Designing a minibinder against the methyltransferase RsmD

The target is RsmD, a bacterial enzyme that methylates guanine 966 of 16S ribosomal RNA. The site spans helices, loops and strands, mixing polar and charged side chains with hydrophobic patches.

Target sequence: MRINAGKYRNHNIEMTNLETTRETSDKVRQAIFNLIGQFFDGEVVLDLFAGSGAMGLEAISRGASKAYFNDINAKALEVVKKNIAKLRVDDQCELKNLDYKAYLESSNQKFDIIFLDPPYKMNNVDEILKLIKEKNLLAQKGIIAFEMETQTNPESQYYSILKDRSYGIKRVVIYEGEK

Starting binder, a helical protein of 67 residues: QISFDEFEDIFDEAAGRASNRKDFYLQLYEALRENGFDDYTARQLVEAGEENGLQTADEYYDFFQQQ

Predicted starting complex, target first:
């Protein structure tokens, strides 16, 4: 897979085998940036279910200042580390190998953009959003890009939906923080 | 008229050629021209997008649809 845009465009990164079975297509990844913006000016991002780190690394390439990566799968984080080293962006990246709840509960960092692509069968859209809200992890004017299956109910008690678009069997929902 | 999906593809082309935000405006102009927009329309869309702080493909599309 290649970084699509920005400073590191056309650089190759490694994908995990898990990403080839559950992961966002290149088309859906591009669509997320079409919905949230093509380029950034120093935003701090979270890739909570990182996989190979494709979303967070693309954001760095497009101008994010720092990306935080979490995944419960240690093998996925080894791929993230390899990709970070290949791009030489180590000083812009922090990694954790935690369950997502533990990550959110332990974090004191505010994020401008949070990418959520939880594993199949996690029927916990609003549970994740609740934790983000209660821990005050979304910066003012921040957004959450939530990739889910098209049939998933995206409604939330905690964040308003700014955008909601389907791409075949996948759905991308953009939630907005308080203005 | 162009569909949003077709417009989104132009945005993807422009982004895939751009190294930063300033370069993106140039690449968006070029991608629009390559996809049948005339010089005046392409310039106005990119200039309006920059001047009005448009960030997303749908914001540019909505602006274009009102022209």
């Amino acid at each position: 897979m290649r970084i699509n845009a920005g400073k590191y465009r056309n650089h190759n990164i490694e994908m995990t085998n898990l990403e080839t079975t559950r992961e966002t297509s290149d088309k859906v990844r591009q669509a997320i940036f079409n919905l949230i913006g093509q380029f950034f000016d120093g935003e701090v991002v979270l890739d909570l279910f990182a996989g190979s780190g494709a979303m967070g690394l693309e954001a760095i390439s497009r101008g994010a200042s720092k990306a935080y990566f979490n995944d419960i799968n240690a093998k996925a984080l080894e791929v993230v580390k390899k990709n970070i080293a290949k791009l030489r962006v180590d000083d812009q990246c922090e990694l954790k190998n935690l369950d997502y709840k533990a990550y959110l509960e332990s974090s004191n960092q505010k994020f401008d953009i949070i990418f959520l692509d939880p594993p199949y069968k996690m029927n916990n859209v609003d549970e994740i959003l609740k934790l983000i809200k209660e821990k005050n992890l979304l910066a003012q004017k921040g957004i959450i890009a939530f990739e889910m299956e098209t049939q998933t109910n995206p409604e939330s008690q905690y964040y308003s939906i700014l955008k909601d678009r389907s791409y075949g069997i996948k759905r991308v929902v953009i939630y907005e923080g308080e203005k | 008229q162009i569909s949003f999906d077709e417009f989104e593809d132009i945005f993807d082309e422009a982004a895939g050629r751009a190294s930063n935000r300033k370069d993106f405006y140039l690449q968006l102009y070029e991608a629009l021209r390559e996809n049948g927009f005339d010089d005046y329309t392409a310039r106005q869309l990119v200039e309006a997008g920059e001047e009005n702080g448009l960030q997303t493909a749908d914001e540019y599309y909505d602006f274009f649809q009102q022209q």

All structures and outcomes here come from computation, and no affinity has been measured. Each candidate is built from and compared with the baseline, the best design so far. Replacements always refer to the binder.

What happens with E8V, A18K and R21N? Binder Glu8 hydrogen-bonds to target Tyr167, Ala18 pairs its backbone with target Gly6, and Arg21 forms a salt bridge with target Asp41. The candidate is predicted to bind far worse. It has no reliable placement, so lost polar contacts are only a possible cause.

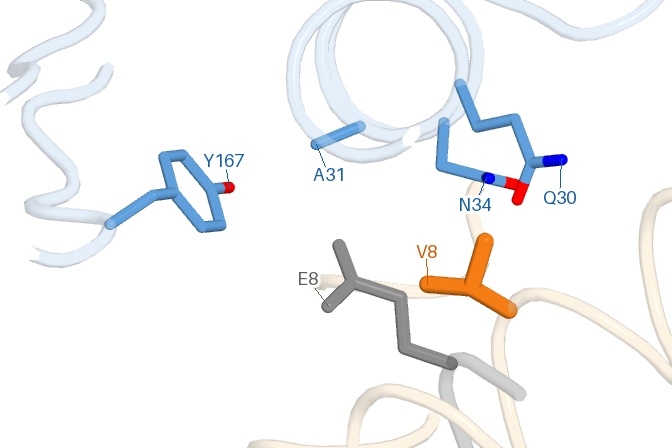
E8V near target Gln30, Asn34 and Tyr167, with the old side chain gray, the new one orange and the target blue. Here and below, any dashes link polar atoms that lie close in one sampled model; some don't hold up in repeat predictions, and the text doesn't count them.

How do E8T, A18D and R21L fare at those same positions? Again, far worse binding is predicted, with no dependable pose. Neither threonine nor leucine retains the original charge, which may matter, but the replacements cannot be judged separately.

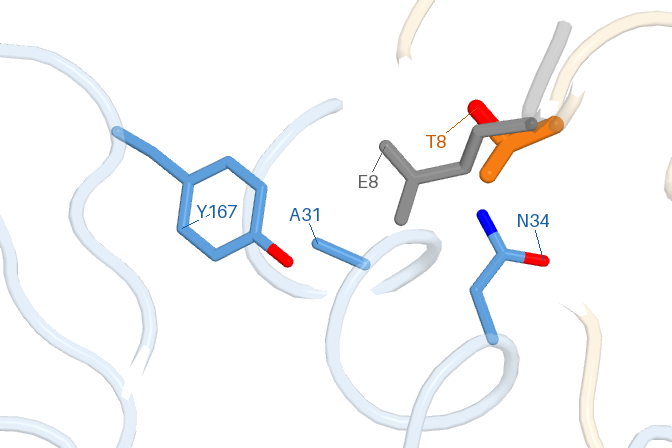
E8T near target Ala31, Asn34 and Tyr167.

What does D12A do, given that binder Asp12 hydrogen-bonds to target Asn34? This candidate is predicted to bind far better and becomes the baseline. Ala12 rests against target Gln30, while binder Glu8 gains a salt bridge to target Arg165 and a backbone hydrogen bond to Asn34. A small, uncharged side chain probably lets the first helix settle more favorably.

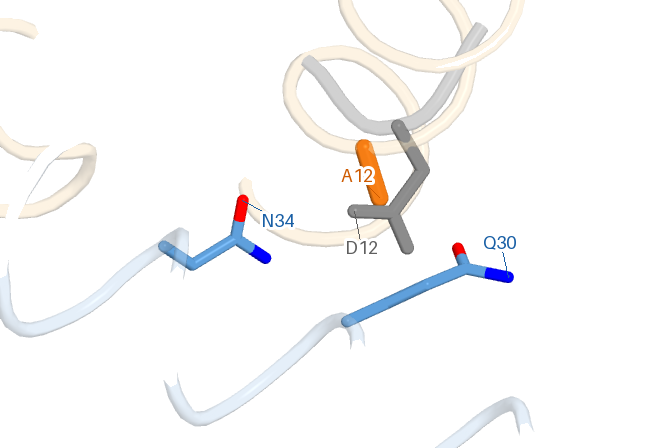
D12A with target Gln30 and Asn34.

What about E8D, which shortens the glutamate touching target Asn34, Arg165 and Tyr167? The prediction is worse binding. Asp8 engages Asn34 but loses the other partners, suggesting that this position needs reach as well as charge.

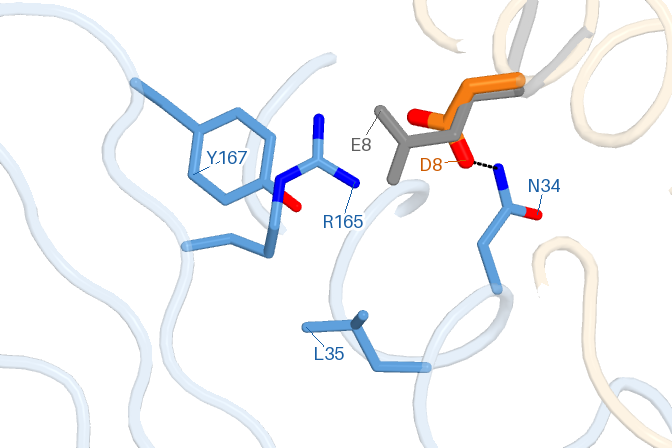
E8D with target Asn34, Leu35, Arg165 and Tyr167.

How does the combination D5E, G16N, T56S and D58Y behave? Binder Asp5 pairs with target Arg165, Gly16 with Arg9, and both Thr56 and Asp58 with Lys163. It is predicted to bind far worse. Glu5 switches to target Lys27, Asn16 bonds to Gln30, and positions 56 and 58 lose steady contact. Releasing the Lys163 side of the site plausibly contributes.

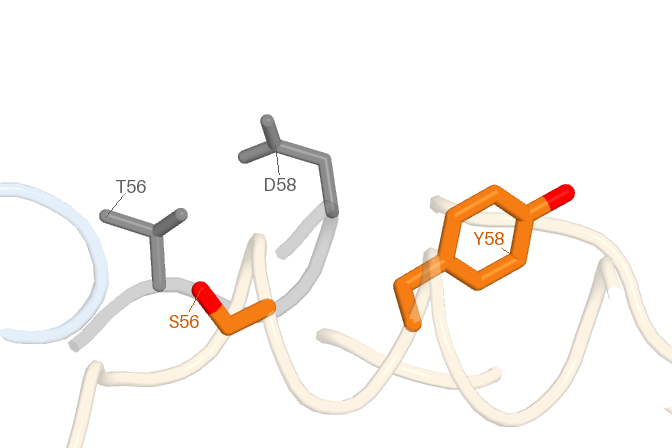
T56S and D58Y, with the old binder laid onto the new pose.

What follows from E8P, A12K, A15F and S19T? Beyond Glu8's network, these affect binder Ala12 on target Gln30, Ala15 on Gln38, and Ser19's backbone bond to Lys7. Predicted binding is far worse. The pose shifts, and although Phe15 touches target Ala5, Gln38 and Phe39, positions 8 and 12 disengage. Proline may disturb the first helix.

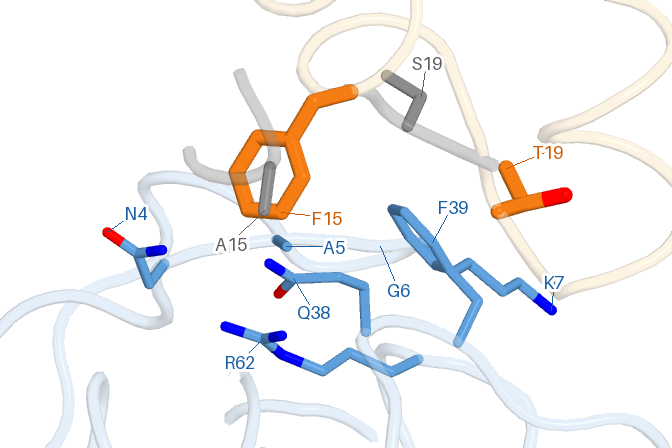
A15F and S19T near target Ala5, Lys7, Gln38 and Phe39.

Where do A12L, R17H, F24L and D58K lead? Binder Ala12 meets target Gln30, Arg17 grazes Arg9, Phe24 lies against Gln38 and Phe39, and Asp58 pairs with Lys163. The candidate is expected to bind far worse, and its placement is uncertain. Lys58 might repel target Lys163, though no contacts are available to confirm this.

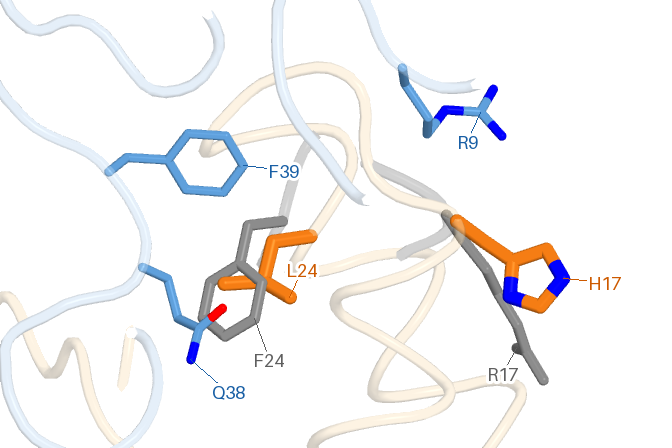
F24L and R17H near target Arg9, Gln38 and Phe39.

What is the effect of E8L, A15N, G16A and A18G? The original residues contact target Arg165, Gln38, Arg9 and Gly6, respectively, among others. Far worse binding is predicted, without a trustworthy pose. Leucine cannot reproduce Glu8's salt bridge, which is one possible explanation.

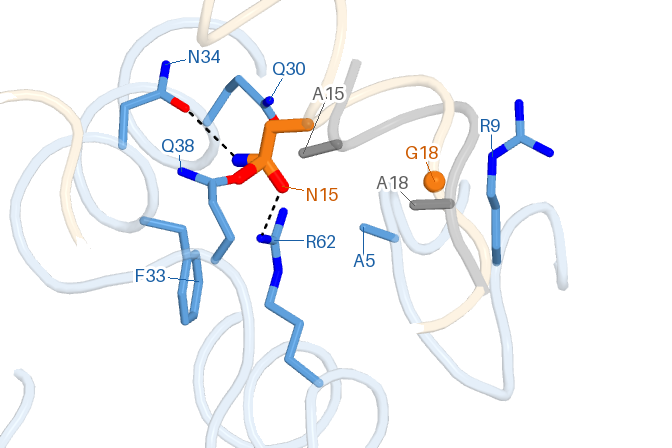
A15N and A18G near target Ala5, Arg9 and Gln38.

How does G16M alone fare, where binder Gly16 offers a backbone hydrogen bond to target Arg9? It is predicted to bind about as well as the baseline, which stays. Met16 keeps that bond and leans on target Asn4 and Gln30, so there seems to be room for it, with no clear benefit.

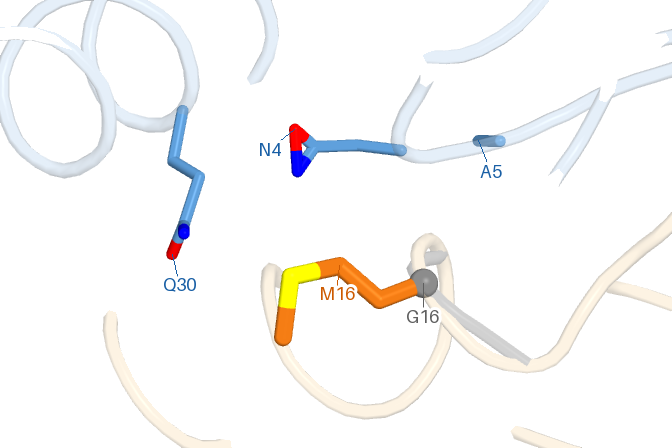
G16M with target Asn4, Ala5 and Gln30.

And G16M together with N52Y, G53I and A57V? Binder Asn52 and Gly53 have no lasting target contacts, while Ala57 nestles against target Asn34 and pairs with its backbone. The prediction is far worse binding. Val57 loses Asn34, and Met16 keeps only Asn4. Isoleucine may distort the loop at position 53, where glycine allows unusual backbone angles.

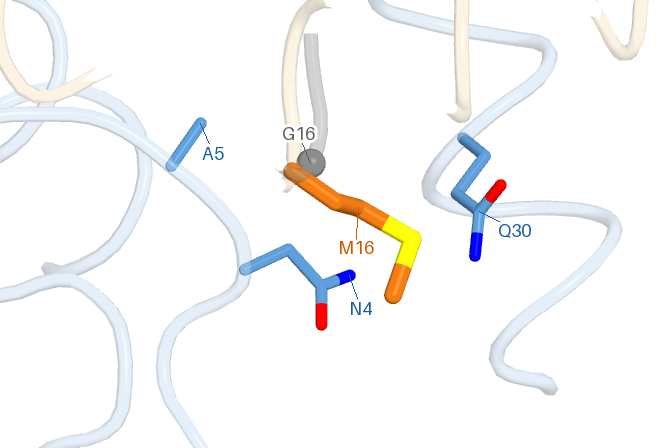
G16M near target Asn4, Ala5 and Gln30.

What comes of F11Y, A12S, A18S and D58E? Binder Phe11 touches target Asn34 and Gln38, Ala12 meets Gln30, Ala18 meets Gly6 and Phe39, and Asp58 pairs with Lys163. This candidate is predicted to bind far worse. Most contacts survive, so they explain little. Ser12 does bond to Asn34 as Asp12 did, and Glu8 loses its backbone bond there, perhaps undoing the earlier gain.

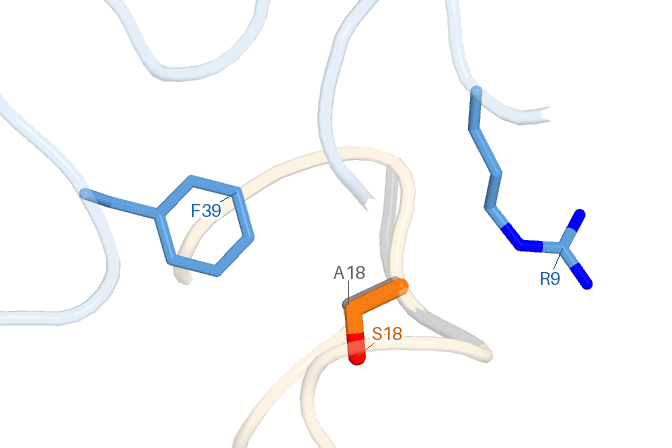
A18S with target Arg9 and Phe39.

How do E8R, F11P, A12R and R17E turn out? The original residues touch target Arg165, Gln38, Gln30 and, lightly, Arg9, respectively. Binding is predicted to be far worse. Glu17 gains a salt bridge with Arg9, but binder positions 4, 5 and 8 all leave Arg165. Charge reversal at position 8 and a proline within the helix are plausible causes.

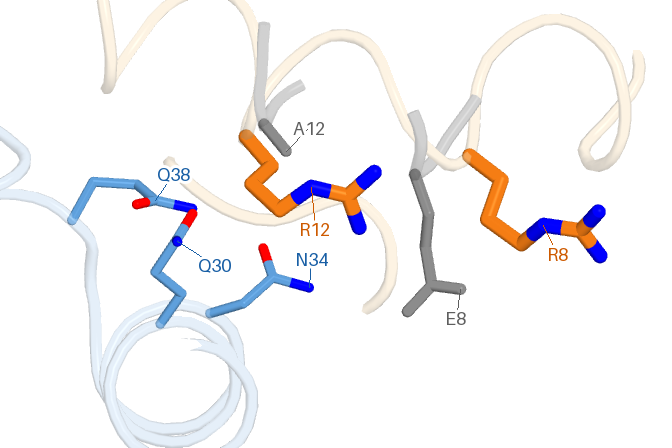
E8R and A12R near target Gln30, Asn34 and Gln38, with the old binder laid onto the new pose.

What happens with A18S, S19Y, A31V and A57V? Binder Ala18, Ser19 and Ala57 make backbone bonds with target Gly6, Lys7 and Asn34, while Ala31 has no steady partner. The candidate is predicted to bind better, and all four replacements enter the baseline. Those bonds persist, and Tyr19 adds packing and a hydrogen bond with target Arg9. Aromatic rings suit arginine's flat charged group, which may help, though Tyr19's share is not isolated.

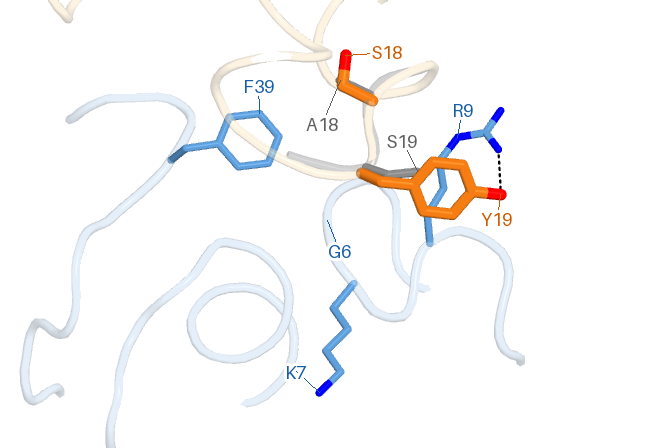
A18S and S19Y with target Gly6, Lys7, Arg9 and Phe39.

What does Q55K do, where binder Gln55 only brushes target Gly37 and Gln38? Predicted binding is essentially unchanged, and the baseline stays. Lys55 makes the same glancing contacts, as might be expected at the interface's edge.

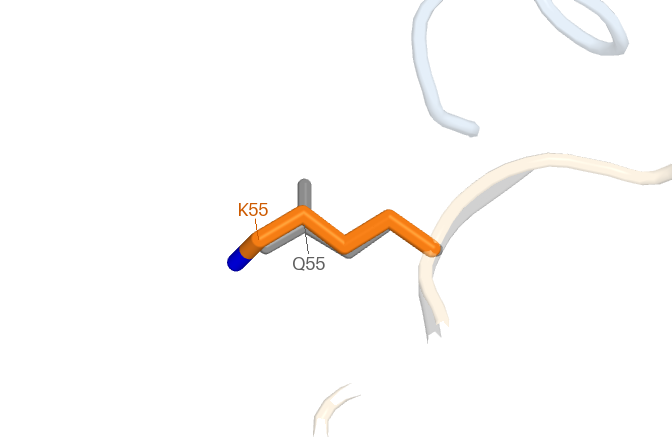
Q55K in the binder's loop.

What about F24L alone, replacing the ring that lies against target Gln38 and Phe39? This candidate is predicted to bind about equally well and is not carried forward. Leu24 keeps both partners, so an aromatic ring appears unnecessary here.

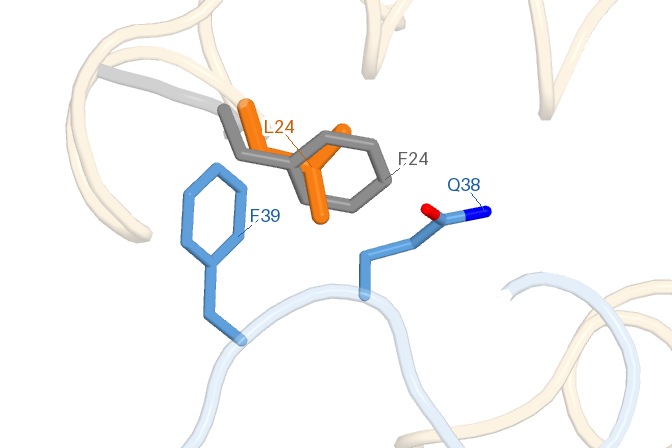
F24L with target Gln38 and Phe39.

How do G16M, Q55K and T56E fare together? Binder Gly16 bonds to target Arg9, Gln55 skims Gly37 and Gln38, and Thr56 touches Leu35 and Ile36 while hydrogen-bonding to Lys163. Better binding is predicted, and this becomes the baseline. Glu56 keeps the hydrophobic contacts and forms a salt bridge with Lys163, while Met16 reaches Gln30. G16M and Q55K each changed little alone, which points toward Glu56, although a joint effect remains possible.

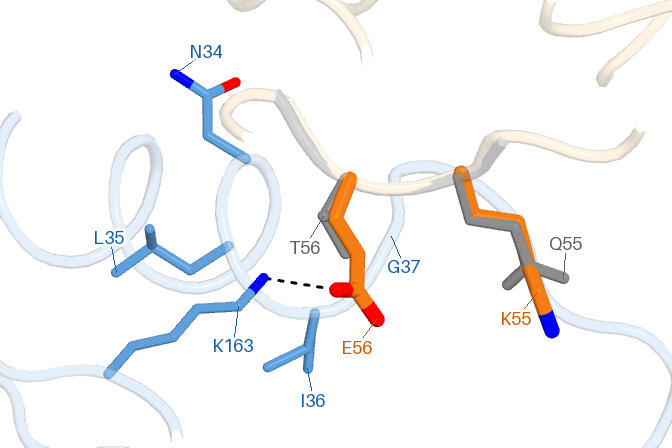
T56E and Q55K near target Leu35, Ile36, Gly37 and Lys163.

That candidate is the best overall, carrying D12A, G16M, A18S, S19Y, A31V, Q55K, T56E and A57V. It is predicted to bind far better than the starting design, with a confidently modelled interface.

Final sequence: QISFDEFEDIFAEAAMRSYNRKDFYLQLYEVLRENGFDDYTARQLVEAGEENGLKEVDEYYDFFQQQ

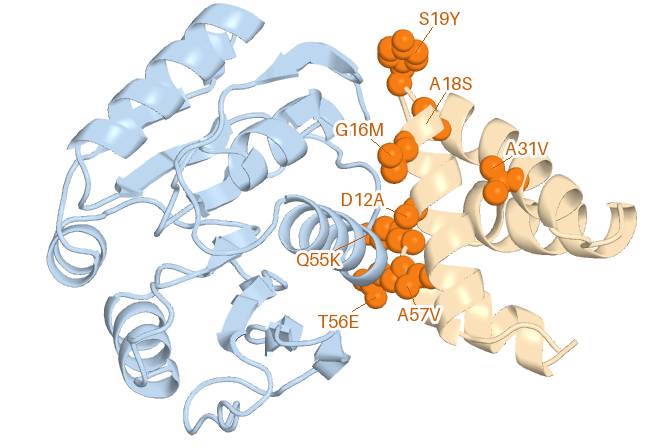
The final complex, with the target pale blue, the binder pale orange and side chains that differ from the start as orange spheres.

The predictions favor acidic binder residues facing the target's basic strand residues: Asp5 and Glu8 toward Arg165, and Glu56 and Asp58 toward Lys163. Position 8 appears to need glutamate's length, which also reaches target Tyr167. Position 12 favors a small, nonpolar alanine beside target Gln30, the clearest single gain. Binder Phe11, Ala15 and Val57 supply nonpolar surface around target Asn34 and Gln38, and position 24 accepts phenylalanine or leucine against Phe39.

Along the target's loops, the favored design keeps binder Ser18's backbone paired with Gly6, Tyr19 against Arg9, and Arg21 bridged to Asp41. The predictions argue against shortening Glu8 or restoring Asp12. More tentatively, since these changes came only in groups, they discourage prolines in the first helix, large residues at position 12, replacing Gly53, and removing the charges at positions 8, 21 and 58.